Side-chain replacements in a minibinder against a Thiocystis PilZ domain-containing protein

Target sequence: MDHRLGQRVDITLPVRLRFQDQTNHSGFTVNVGRGGMFVETRAPVPAHGCVEVQIALDLSAGGQDILLSAFVVHRFGSGLGLMFRDLDASNGQMIENLLIQFG

Starting binder sequence: PELKELETFEEVIEFVRERIEKDPEVKEIRPQGDDEEGRITIIIQGEGKELIEELKKINKEILKRIKNMKFRMYALPLN

The two are predicted to dock like this:
Amino acid sequence: MDHRLGQRVDITLPVRLRFQDQTNHSGFTVNVGRGGMFVETRAPVPAHGCVEVQIALDLSAGGQDILLSAFVVHRFGSGLGLMFRDLDASNGQMIENLLIQFG
Amino acid sequence: PELKELETFEEVIEFVRERIEKDPEVKEIRPQGDDEEGRITIIIQGEGKELIEELKKINKEILKRIKNMKFRMYALPLN
């Protein structure tokens, strides 16, 4: 039972990234796991720092908001490696539900 | 109901744009993909509850009018 490197689902979902300066940028997940995600964005984001990630509402699935806090832990070209901060139970459950729905 | 078949992703994009571009809550319409698999993300300034309801109707209409395209529509509200 892996909770750091275990389940990773290759899913493309639109996201909104909100940086510390309150600017908003859009992008896409490349994959999502329990501890983090990899996103692709055209935004010139810092190589480190904290961001808020809002996952887009799928209009065929009822449109639930998922808002997460994460650290930028690595940058690969236009991709960003994000590690979730201390997820509370609600956000953790939302991630689990997402992995089940798309996995 | 008299909507034409939507054969290309460009036609889907225009269909969406025609119906919502005048809404002040629409910040950006961001299409991605091609005629085989397309996505449209609507960046919404604010809560956008009425706009989301309209987008759900538009999404349903699009899905009935496309033949071989996999299509997804997403809403991304700021708050």

The target was a PilZ domain-containing protein from Thiocystis, possibly a single domain of it, and the binder had 79 residues. A structure prediction model supplied the structures and every effect on binding described here, so none of them was measured.

In the starting model, the binder's third strand ran alongside target residues A56 to L59, with backbone hydrogen bonds from binder M73 to target L59 and from binder A75 to target L57. Binder Y74 and L76 rested on a largely nonpolar surface that included target L13, V15 and A56. From the binder's second helix, L55 and K56 leaned on target L59, while N59 hydrogen-bonded to target S60.

1. The first candidate combined R30Y and L76Y in the binder and scored far below the starting design, which remained the running best. R30, on the first strand, had only grazed target S26, whereas L76 had sat against target V15, R16 and A56. The candidate could not be placed reliably on the target. Crowding by the larger ring at position 76 was a plausible cause, but this pair did not separate the replacements.

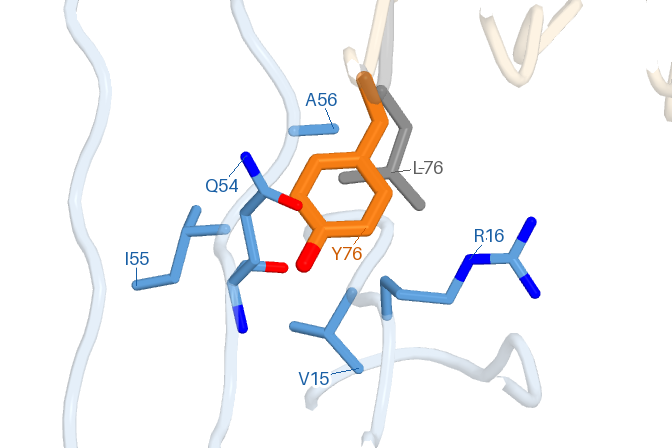
L76Y laid onto the earlier design's pose, with the old side chain in gray, the new one in orange and target residues, including V15, R16 and A56, in blue. These views use one predicted model apiece and draw its polar contacts as dashes; the text follows the consensus of the predictions, so the two can differ.

2. A75V, made alone, was predicted to be harmful. A75 had paired its backbone with target L57 and tucked its methyl group against target L57 and L59; with valine, the binding pose became uncertain. Valine usually suits a strand, so the likelier problem was a lack of room for its branched side chain.

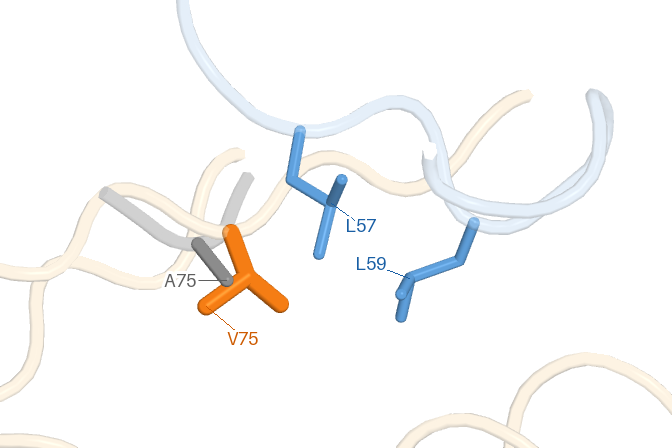
A75V beside target L57 and L59.

3. K56R was predicted to be harmless, scoring about level with the running best, and was not carried forward. On the second helix, lysine had rested against target L59, while arginine hydrogen-bonded to the backbone of target A61. The charge was conserved, and one contact was apparently traded for another of similar worth.

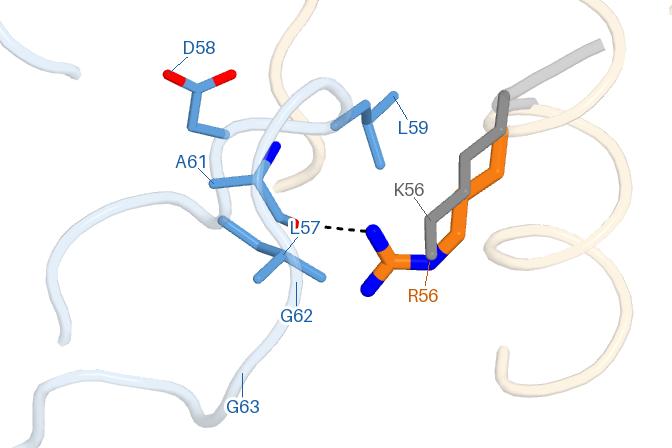
K56R near the target loop containing L59 and A61.

4. Pairing L63K with A75L put the candidate far below the running best. L63, on the second helix, had been in marginal contact with target S60, and A75 had lain against target L57 and L59. No dependable pose emerged. Excess bulk at position 75 would agree with the valine result, although exchanging a helix leucine for a charged residue might also have disturbed the binder's fold.

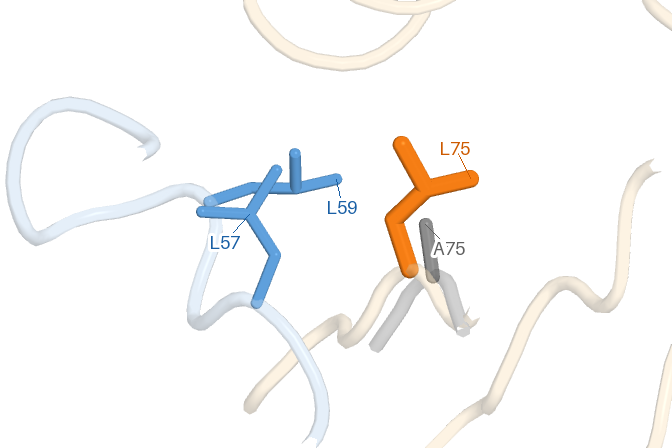
A75L with target L57 and L59.

5. A75F together with L76I was predicted to be very harmful. These third-strand neighbours had contacted target L57 and L59, and target V15, R16 and A56, respectively, and their new contacts could not be established. Phenylalanine fitted the pattern of larger residues faring poorly at position 75, so the effect of isoleucine at 76 stayed unknown.

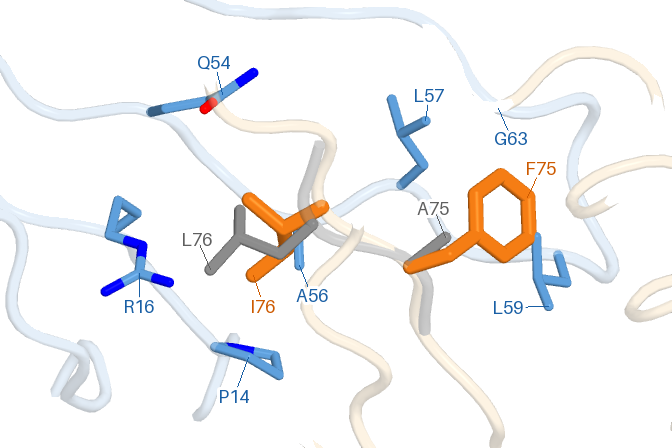
A75F and L76I laid onto the earlier design's pose, among target P14, R16, A56, L57 and L59.

6. P77I scored above the starting design and became the running best. Proline, at the end of the third strand, had packed against target L57, whereas isoleucine only brushed target R16. Elsewhere, binder R39, R72 and L76 gained contact with target T12, D58 and P14, respectively, while the second helix lost its packing against target L59 and its hydrogen bond to S60. The new side chain's own contact did not explain the gain. Proline restricts the backbone and lacks an amide hydrogen, so a strand-favoring residue may have let the strand settle better.

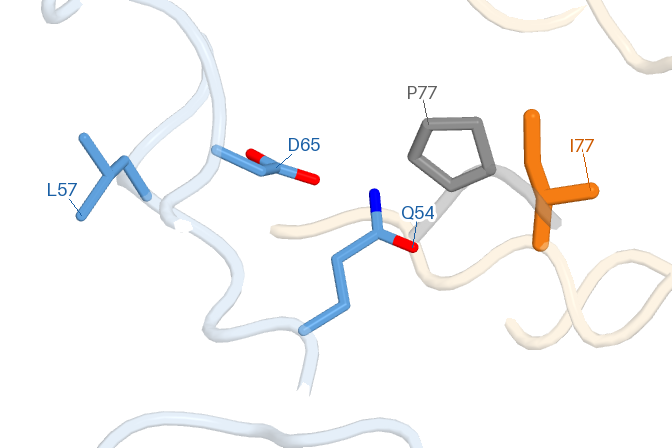
P77I near target Q54, L57 and D65.

7. Added to the P77I design, L63K and L76Y were predicted to be strongly harmful. Binder L63 had hardly reached target S60, but L76 had been nestled against target P14, V15 and A56. The model found no convincing arrangement for the complex. Both replacements had appeared in earlier unfavorable pairs, and either could have contributed.

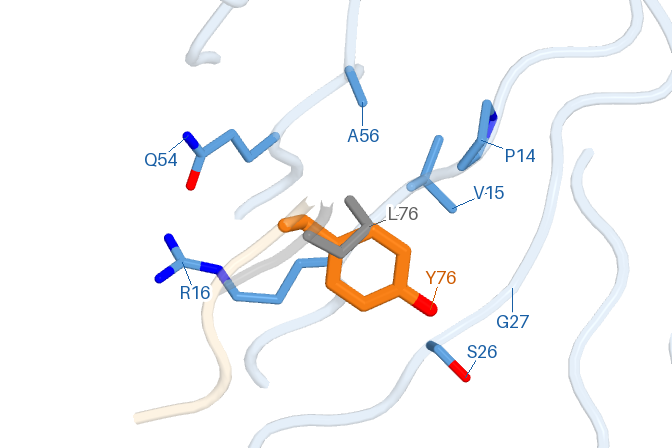
L76Y laid onto the earlier design's pose, near target P14, V15, S26 and A56.

8. L76Y by itself scored far below the running best. Leucine's fit against target P14, V15 and A56 gave way to an uncertain pose. This isolated the tyrosine as sufficient for a large predicted loss, probably because its long, rigid ring and polar tip suited that surface less well than a compact aliphatic group.

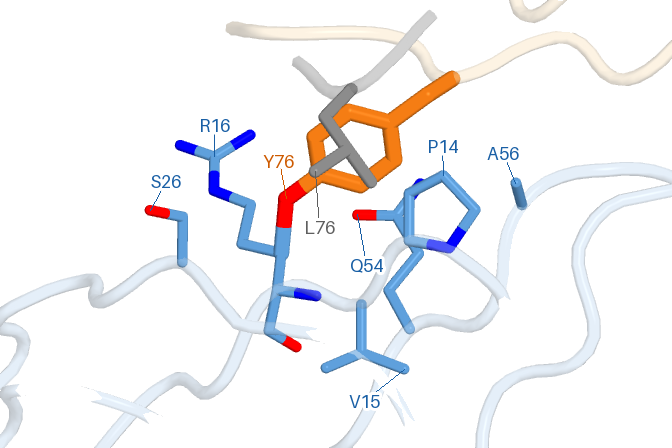
L76Y with target P14, V15, R16 and A56.

9. The candidate carrying R30P and L76Y also fell far below the running best. R30 had hydrogen-bonded to target S26 and lain near the like-charged target R42; proline made no lasting contact. In a shifted pose, Y76 hydrogen-bonded to the backbone of target P14 and V15, kept leucine's packing partners and added R16 and Q54. Hydrogen bonds returned from binder N59 to target S60 and from A75 to target L57, but binder R39 and R72 let go of target T12 and D58. Accommodating the ring may have displaced the binder, and its extra contacts did not amount to a better predicted interface.

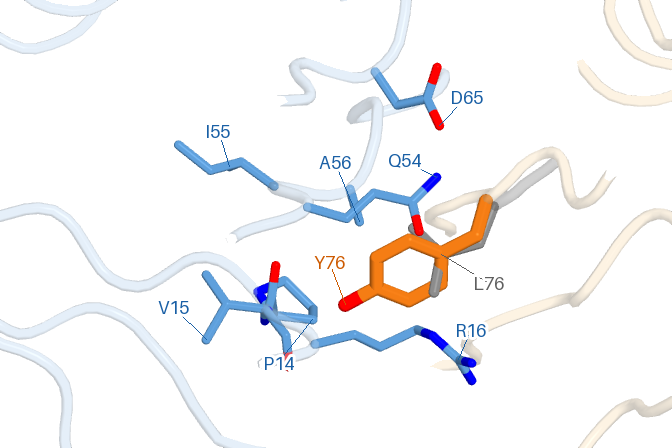
L76Y with the old binder laid onto the new pose, showing target P14, V15, R16, Q54 and A56.

10. I52Y with L76Y was predicted to be very harmful. I52, on the second helix, had made no consistent contact with the target, while L76 had covered target P14, V15 and A56. The new complex was too uncertain to interpret. L76Y could have accounted for the loss, and the second tyrosine did not rescue it.

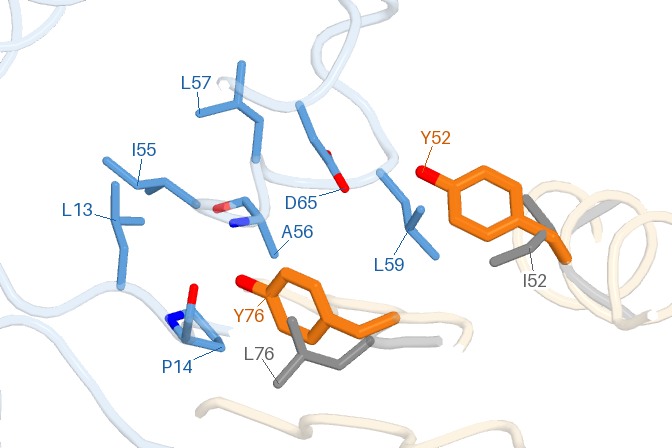
I52Y and L76Y laid onto the earlier design's pose, with target L13, P14, A56, L57 and L59.

11. With M73W and L78S, the design scored far below the running best. M73 had held target L59 through both backbone pairing and side-chain packing, and L78, in the terminal loop, had touched target R16. No trustworthy pose was obtained. Tryptophan may have been too bulky to stand in for flexible methionine, or serine may have given up useful nonpolar contact.

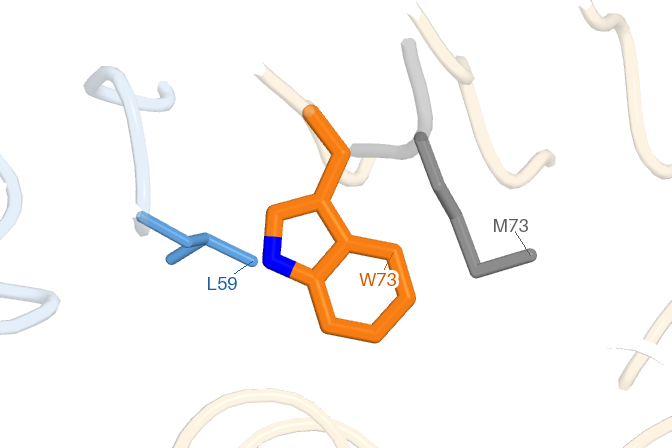
M73W next to target L59.

12. M73K and Y74V were jointly predicted to be highly harmful. M73 had lain against target L59, and Y74 had spanned target L13, P14, A56, L57 and D58. The candidate's position on the target was unresolved. Putting a charge beside a leucine and shrinking a broad ring could each have weakened the nonpolar centre of the modelled interface.

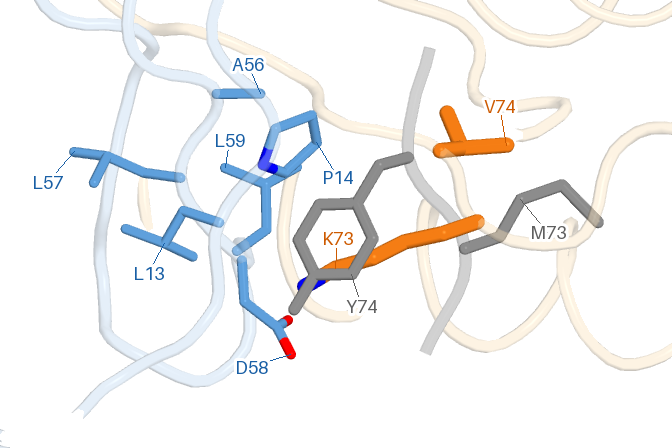
M73K and Y74V with target L13, P14 and A56 to L59.

13. R39Q with Y74F scored far above the running best, and both were carried forward alongside P77I. On the second strand, Q39 kept arginine's hydrogen bond to the backbone of target T12 but not its packing there. F74 touched the same residues as tyrosine had. Binder R30, Q32 and T41 all gained contact with target F28, while L76 lost contact with target A56. Removing a hydroxyl may have made the ring easier to bury, and the shorter, neutral glutamine may have let the sheet approach F28, but neither replacement was tested alone.

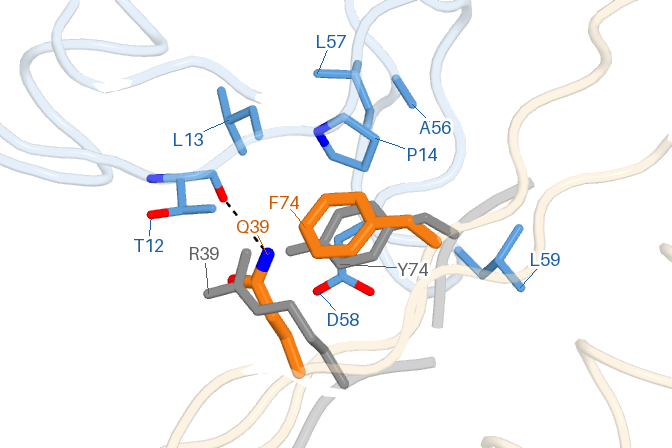
R39Q and Y74F with target T12 to P14 and A56 to L59.

14. E28Q plus L63I was predicted to be very harmful to the new running best. E28, on the first strand, had formed a salt bridge with target R42, whereas glutamine held no stable contact. I63 skimmed target S60 just as leucine had. Binder R30 and Q32 came off target F28, and R30 left the vicinity of R42 and hydrogen-bonded to target S26. The lost charge pair was the most visible explanation, though an effect of isoleucine on the helix could not be excluded.

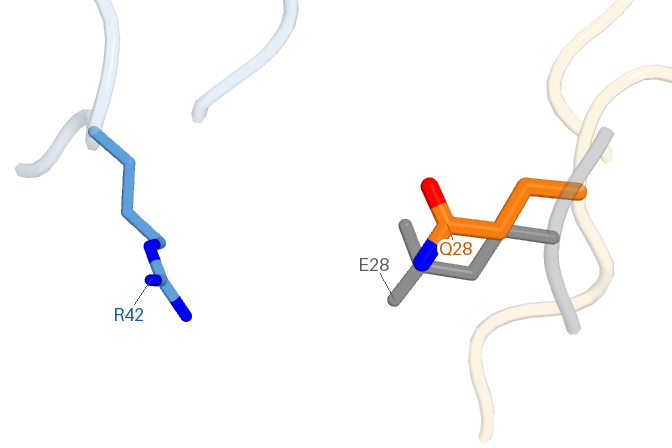
E28Q and target R42.

15. The combination of E28Y and T41V scored far below the running best. E28 had paired with target R42, and T41, on the second strand, had rested on target P14 and F28. The prediction gave no reliable placement. Losing the acidic group again offered a consistent explanation, but valine's lack of a hydroxyl might also have mattered.

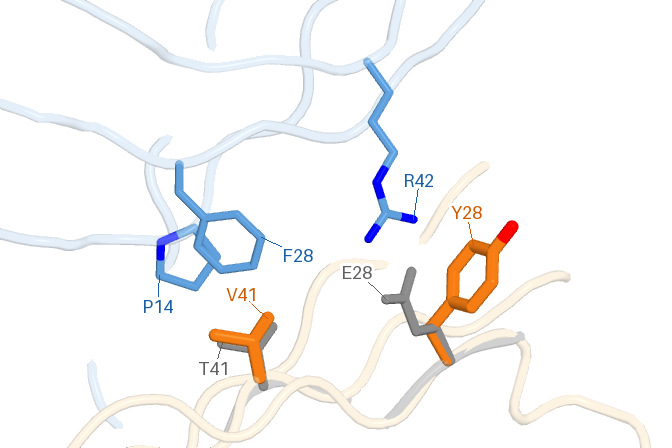
E28Y and T41V laid onto the earlier design's pose, with target P14, F28 and R42.

16. R30K with R72Y was predicted to be strongly harmful. R30 had lain against target F28, close to R42, and R72, on the third strand, against target D58 and F102. The binding mode became uncertain. Both arginines had met aromatic rings, which their flat, charged ends can favor, but the loss could not be assigned to either one.

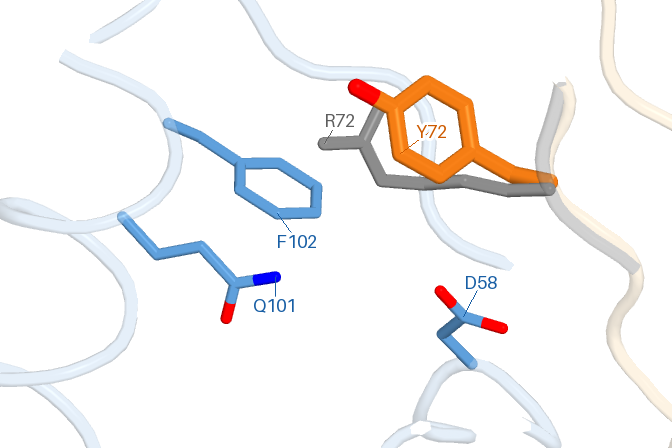
R72Y laid onto the earlier design's pose, near target D58, Q101 and F102.

The best design overall carried R39Q, Y74F and P77I. It scored far above the starting design, and its interface was predicted with confidence.

Final binder sequence: PELKELETFEEVIEFVRERIEKDPEVKEIRPQGDDEEGQITIIIQGEGKELIEELKKINKEILKRIKNMKFRMFALILN

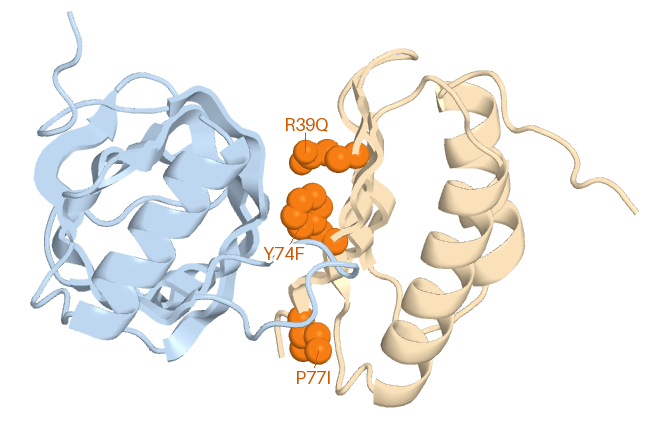
The whole final complex, with the target in pale blue, the binder in pale orange and the side chains that differ from the start as orange spheres.

The predictions favored a binder strand that paired with the target's backbone at L59 and presented closely sized nonpolar side chains. In the final model, M73 lay on target L59, F74 spanned target L13, P14 and A56 to D58, and L76 met target P14 to R16 and S26. Alanine was preferred to valine at binder position 75, and isoleucine to proline at 77. Phenylalanine at 74 was favored in combination with glutamine at 39, which hydrogen-bonded to the backbone of target T12.

Around that strand, the favored design kept an acidic E28 opposite target R42, set R30, Q32 and T41 against target F28, and laid R72 on target D58 and F102. Binder N59 hydrogen-bonded to target S60, as the backbones of L78 and N79 did to target N24. The clearest things to avoid, by these predictions, were tyrosine at binder position 76 and added bulk at 75. Removing the charge at 28, shrinking the ring at 74 and replacing R30, R72 or M73 also looked unfavorable, although that evidence came only from paired replacements.